# Side-chain changes in a minibinder against an Hfq-related protein

The target was an Hfq-related domain-containing protein from Armatimonadota.

Target sequence: MDLMPDLNRRGVSTPEERISSREVELIKFRDGRTNLQVKLLSGEEFIGAIRWYDDRAIRLVQDDRSEVTIYLNAVAYYRSLPNAV

Starting binder sequence: EKEELSDETIDIIANIVFNLALNLGVLSISSEEVSELREALRKSPDKAAVVVEFVQRIVRRNREESGGSSDEDEEAIAARIEAYLRVVEEILS

In silico complex, binder last:
């Protein structure tokens, strides 16, 4: 959903486009119930689907139905898991 | 016998570097630069050096974009950078 914002924000370098790109990806993962691997900077790893996210954190639901809130600044990377095998 | 990184591994490393940039408030990394990083990871015999060089670029931009505030906790910033690099090192090992 991006009409024509360039008319109102010409000549301004804005972080909104980069944040929007991340948000589009997270929305896709949440809506698709995509199984994600989330690796933390601590070395911890969580596997699950996004229940919700905001600009600071992701809430994952794991296989045992437990939930964990992961702050994005603690995340090293996240990726979709193609197959269990 | 595969000495090259898989596309998946390259994407993971690029995601790590991008998350570091966001963690440091660096918003100026272009899609062309991300493509440059990915191509360098594919071609270079020294993958770790490629990552370090790109991280140095991010650090330089952090200084430029932060308005020159050097009173921020430089030790905390360095520790965050080291944490991201450690994850990359594990992937490359």
């Amino acid at each position: 959903m991006d009409l024509m914002p360039d008319l109102n924000r010409r000549g301004v370098s804005t972080p909104e486009e980069r944040i929007s790109s991340r948000e589009v990806e997270l929305i896709k993962f949440r809506d698709g119930r995509t199984n994600l691997q989330v690796k933390l900077l601590s070395g911890e790893e969580f596997i699950g689907a996004i229940r919700w996210y905001d600009d600071r954190a992701i809430r994952l639901v794991q296989d045992d139905r437990s939930e964990v809130t992961i702050y994005l600044n603690a995340v090293a990377y996240y990726r979709s898991l193609p197959n269990a095998v | 016998e595969k000495e090259e990184l898989s596309d998946e591994t390259i994407d993971i490393i690029a995601n790590i570097v991008f998350n570091l940039a966001l963690n440091l408030g660096v918003l100026s990394i272009s899609s062309e630069e991300v493509s440059e990083l990915r191509e360098a990871l594919r071609k270079s015999p020294d993958k770790a050096a490629v990552v370090v060089e790109f991280v140095q670029r991010i650090v330089r931009r952090n200084r430029e974009e932060s308005g020159g505030s050097s009173d921020e906790d430089e030790e905390a910033i360095a520790a965050r950078i080291e944490a991201y690099l450690r994850v990359v090192e594990e992937i490359l090992s």

All structures and binding effects described here were predicted by computation rather than measured.

1. The first design combined Glu8Asp and Asn15Tyr, and the modelled interface deteriorated sharply from the starting baseline. In the binder's first helix, Glu8 had formed a salt bridge with target Arg79, while Asn15 had rested against target Tyr77 and hydrogen-bonded to the Tyr78 backbone. No reliable binding arrangement emerged. The shorter acid, the bulky ring or both could have been responsible.

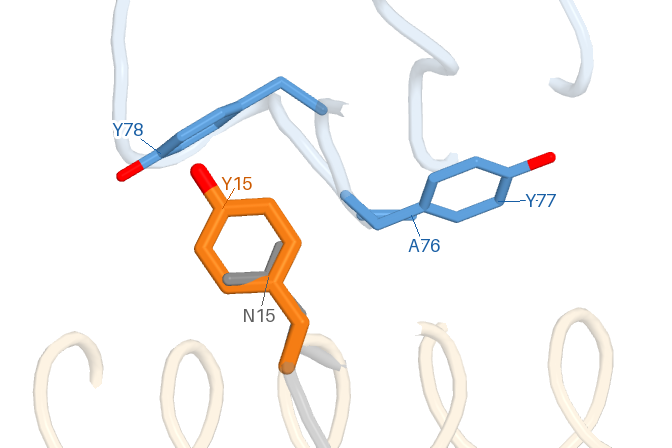
Asn15Tyr overlaid on the baseline pose, with the old side chain gray, the new one orange and target Ala76, Tyr77 and Tyr78 blue. Only one of the repeated predictions is pictured each time, with dashes for its possible hydrogen bonds; the description keeps to bonds found in a majority of the models.

2. Asn19Asp was predicted to weaken binding greatly. Binder Asn19, also in the first helix, had hydrogen-bonded to the backbone of target Ala76, and the variant could not be placed with confidence. Aspartate keeps the shape of asparagine but cannot donate a hydrogen bond, and its charge may have been costly beside the target's strand.

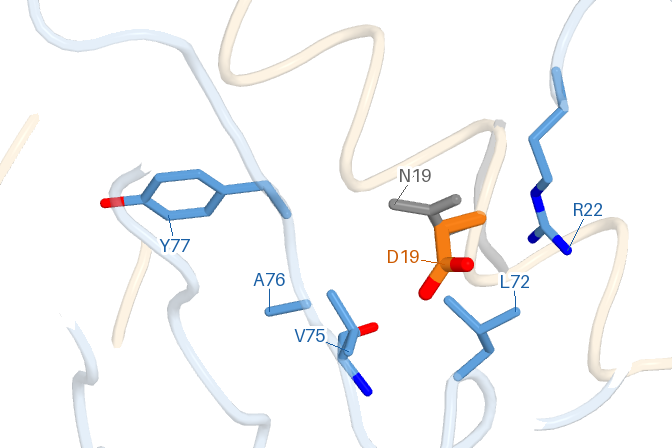
Asn19Asp overlaid on the baseline pose, near target Arg22, Leu72, Val75, Ala76 and Tyr77.

3. Tyr84Leu was computed to be highly unfavorable. Tyr84, in the binder's fourth helix, had lain against target Leu41, and with leucine the pose became uncertain. Hydrophobicity alone apparently did not replace the ring's reach or its hydroxyl.

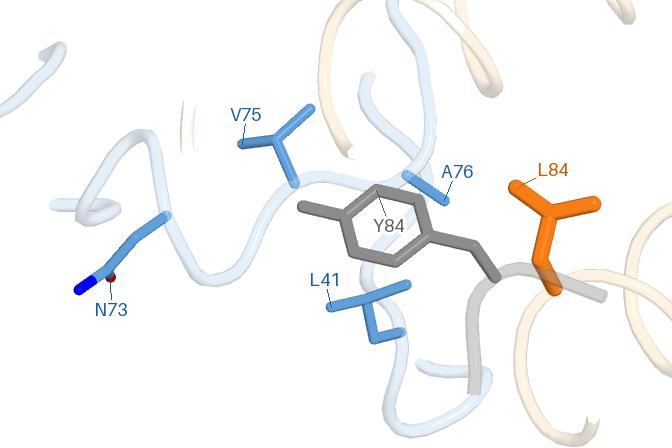
Tyr84Leu overlaid on the baseline pose, near target Leu41, Asn73, Val75 and Ala76.

4. With Asn15Leu and Asn23Leu, the modelled interface deteriorated severely. These first-helix asparagines had hydrogen-bonded to the backbone of target Tyr78 and Asn73, respectively, and no dependable pose remained. Leucine is similar in size but cannot make such bonds, a plausible explanation that did not distinguish between the two changes.

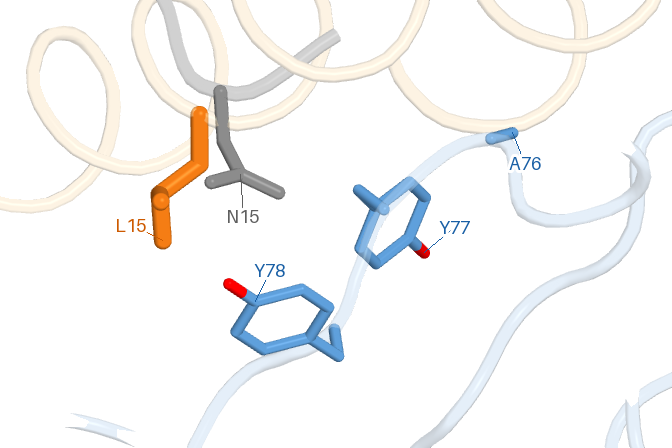
Asn15Leu overlaid on the baseline pose, near target Ala76, Tyr77 and Tyr78.

5. Leu22Tyr was predicted to strengthen binding greatly and was carried into the baseline. From the binder's first helix, leucine had only grazed target Arg22, whereas tyrosine packed against it. An aromatic ring offers a broad surface to arginine's chain and flat charged group, which probably accounted for the gain.

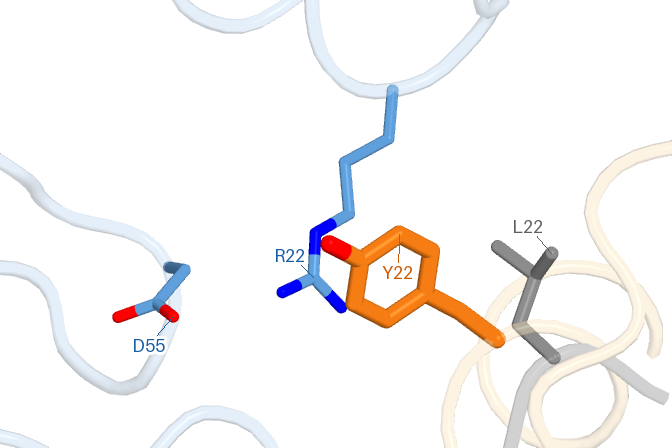
Leu22Tyr with target Arg22 and Asp55.

6. The pairing of Ile12Lys and Asn19His was computed to be very unfavorable. Binder Ile12 had nestled against target Tyr77 and Arg79, and Asn19 had bonded to the target's Ala76 backbone. The variant's placement was unreliable. Lysine might have been repelled by Arg79, or histidine might have fitted poorly against the strand.

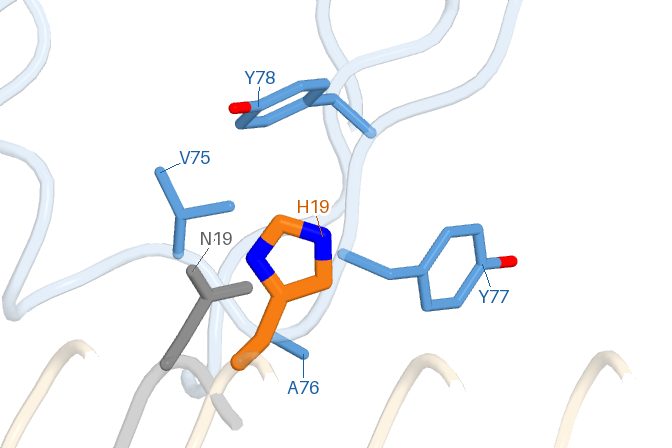
Asn19His with target Val75, Ala76, Tyr77 and Tyr78.

7. After Gln56Arg and Ala78Arg, the modelled interface improved, and both changes joined the baseline. These positions, in the binder's third and fourth helices, had no persistent target contact before or after. Elsewhere, binder Tyr22 gained packing against target Ser21, and Asn23 gained hydrogen bonds to target Arg22 and the Leu72 backbone. Binder Asn19 lost its bond to Ala76, and Ala83 its contact with Leu41. The effect appeared indirect and could not be assigned to either arginine.

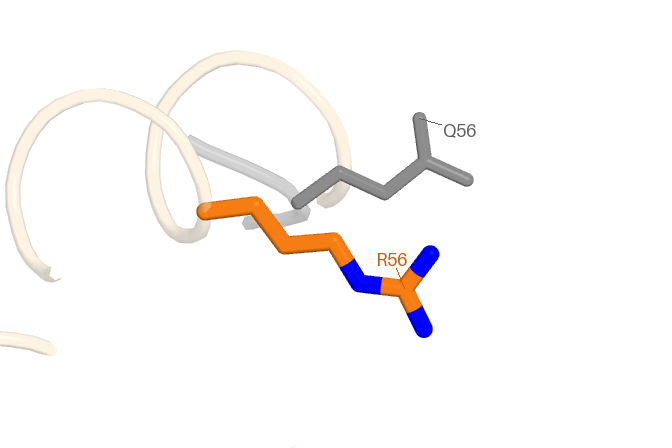
Gln56Arg, with no target residue close enough to be drawn.

8. Asn15Glu together with Ile16Val was predicted to weaken binding substantially. Binder Asn15 had packed against target Tyr77 and Tyr78 and bonded to the latter's backbone. Glutamate lost these contacts and sat near target Glu25, suggesting charge repulsion. Valine, like isoleucine before it, touched target Tyr77. New contacts from binder Asn19 and Tyr84 evidently did not compensate.

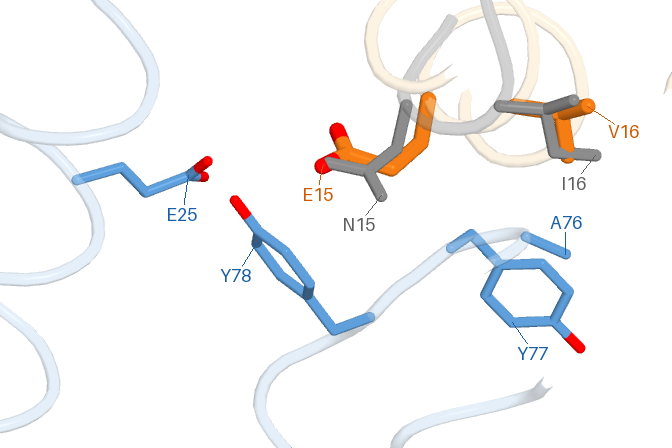
Asn15Glu and Ile16Val with target Glu25, Ala76, Tyr77 and Tyr78.

9. Ser28Trp left the modelled interface about as favorable as before and was not retained. In the loop after the binder's first helix, serine had brushed target Ile19 and Ser20. Tryptophan packed against Ile19, and binder Tyr84 gained a bond to the target's Val75 backbone, but the added contacts brought no clear benefit.

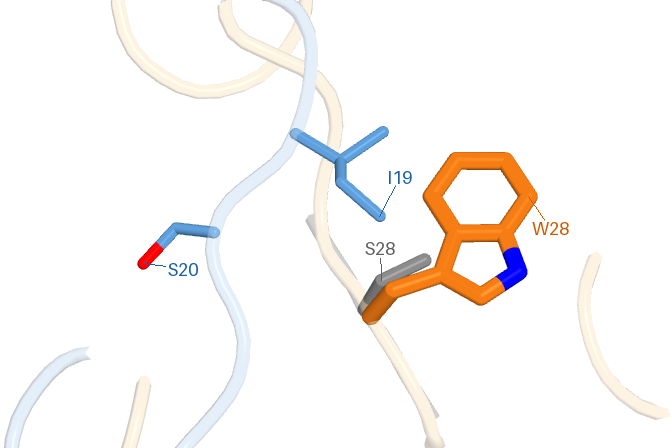
Ser28Trp with target Ile19 and Ser20.

10. Ile29Ser, in the same loop, was computed to be strongly unfavorable. Neither residue contacted the target consistently. However, binder Tyr22 lost target Ser21, Asn23 exchanged its bonds to target Arg22 and Leu72 for one to the Asn73 backbone, and Asn19 regained its bond to Ala76. Isoleucine may have supported the loop in a shape that positioned its neighbors.

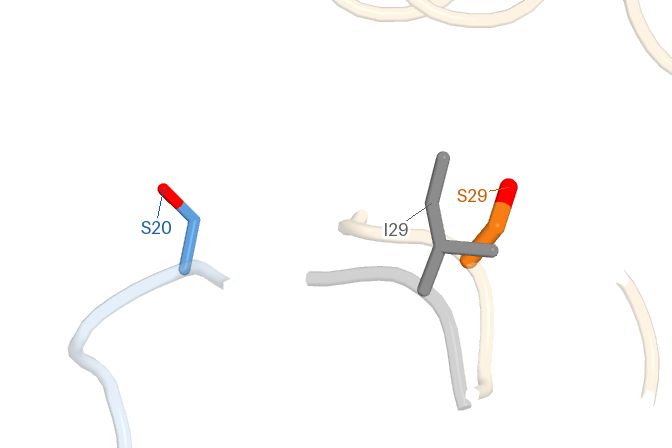
Ile29Ser with target Ser20.

11. The modelled interface deteriorated markedly with Ile12Glu and Tyr22Met. Binder Ile12 had packed against target Tyr77 and Arg79, and Tyr22 against target Ser21 and Arg22. No trustworthy pose was found, although glutamate could in principle pair with Arg79. Losing the branched hydrocarbon, the aromatic ring or both probably outweighed any such attraction.

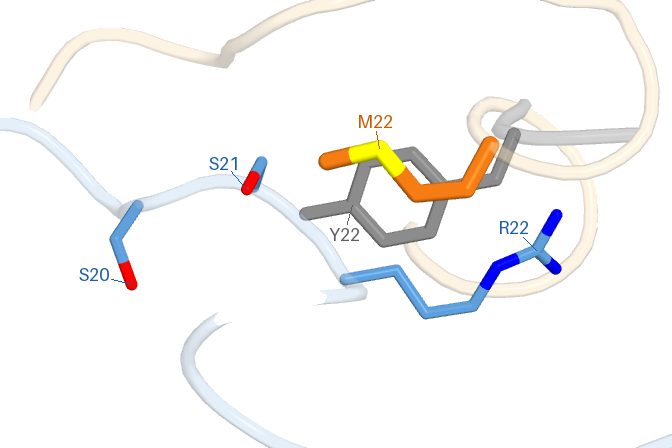
Tyr22Met with target Ser20, Ser21 and Arg22.

12. Val87Thr was predicted to weaken binding. Both residues reached from the binder's fourth helix to target Ala76 and Tyr77, so the contacts alone did not explain the loss. Threonine replaces a methyl group with a hydroxyl, which presumably suited this nonpolar patch less well.

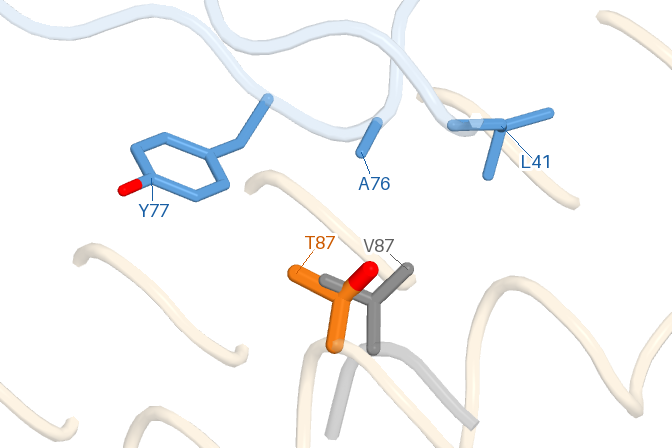
Val87Thr with target Leu41, Ala76 and Tyr77.

13. Asn15Asp alone was computed to be highly unfavorable. Asparagine's packing and its bond to the target's Tyr78 backbone gave way to glancing contact along Ala76 to Arg79, although binder Arg80 and Tyr84 gained contacts. This isolated change suggested that the neutral, hydrogen-donating amide mattered, consistent with the designs carrying tyrosine, leucine or glutamate here.

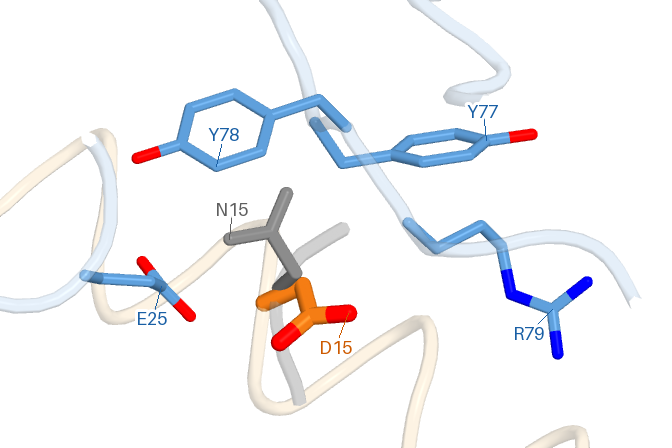
Asn15Asp with target Glu25, Tyr77, Tyr78 and Arg79.

14. With Ile16Val and Glu32Gly, the modelled interface deteriorated. Valine preserved the contact with target Tyr77, and position 32, in the binder's second helix, had no lasting target contact in either form. The pose nevertheless shifted, with the same contacts lost and gained as in design 10. Glycine may have loosened its helix, but the two changes were not separated.

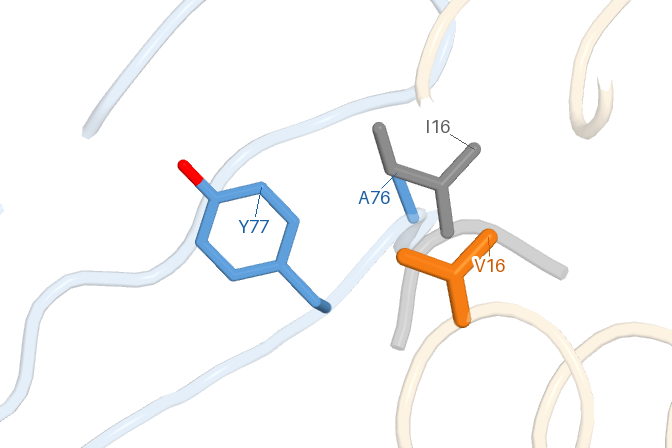
Ile16Val with target Ala76 and Tyr77.

15. Ile16Thr was predicted to strengthen binding and entered the baseline. Isoleucine had packed against target Tyr77, whereas threonine only skimmed Ala76 and Tyr77. Meanwhile, binder Tyr84 gained packing against target Val75 and Ala76 and a bond to the Val75 backbone. Threonine may have let the fourth helix settle differently. Whether its size or polarity mattered was unclear, since the similarly sized valine had appeared only alongside other changes.

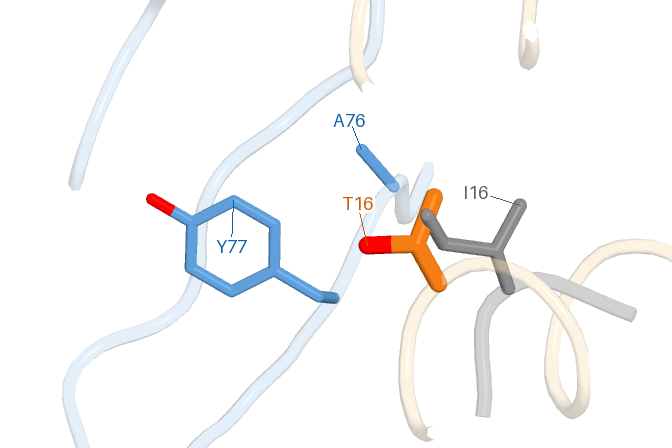
Ile16Thr with target Ala76 and Tyr77.

16. Asn23Ser with Ile29Met was computed to be very unfavorable. Binder Asn23 had bonded to target Arg22 and the Leu72 backbone and packed against Asn73; serine, probably too short, kept only slight contact with Asn73. The binder's loop also lost the backbone bonds that Leu27 and Ile29 had made to target Ser21, and methionine found no stable contact. New hydrogen bonds elsewhere did not offset the combined losses.

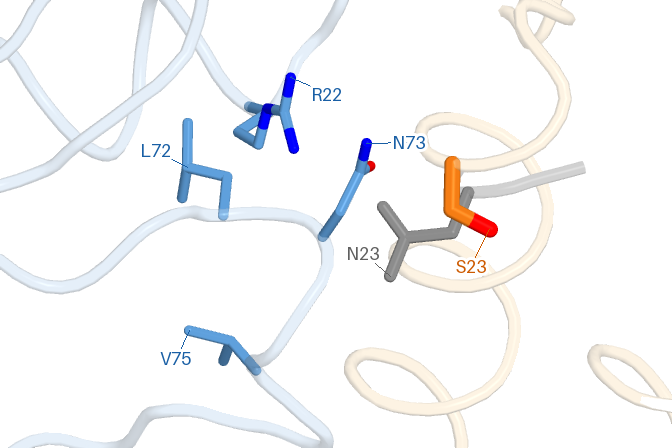
Asn23Ser with target Arg22, Leu72, Asn73 and Val75.

Design 15 was the best overall, carrying Leu22Tyr, Gln56Arg, Ala78Arg and Ile16Thr. Its interface was modelled with confidence, and it was predicted to bind far more strongly than the starting design.

Final binder sequence: EKEELSDETIDIIANTVFNLAYNLGVLSISSEEVSELREALRKSPDKAAVVVEFVRRIVRRNREESGGSSDEDEEAIRARIEAYLRVVEEILS

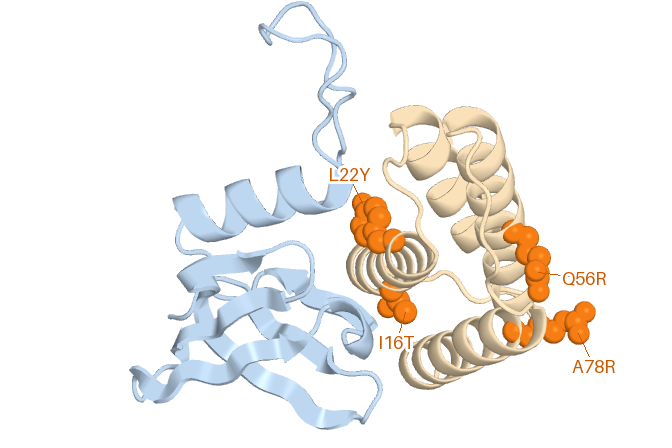
The final complex, with the target pale blue, the binder pale orange and the side chains that differ from the start as orange spheres.

The predictions favored a binder that engaged two regions of the target. Along target Val75 to Arg79 and nearby Leu41, they favored a neutral amide at binder position 15, tyrosine at 84 and nonpolar valine at 87. Binder Ile12 and Ile91 added packing against Tyr77, and Glu8 paired with Arg79, though none was tested alone. Position 16 did better with threonine than with isoleucine.

Around target Ser21, Arg22, Leu72 and Asn73, the predictions favored an aromatic ring at binder position 22, a hydrogen-bonding asparagine at 23 and a loop that offered its backbone to Ser21, with isoleucine kept at 29. They argued against acids at binder positions 15 and 19, leucine at 84, and small polar side chains at 29 and 87. Charges at position 12 appeared only in unfavorable pairs, and extra bulk at 28 brought no predicted gain.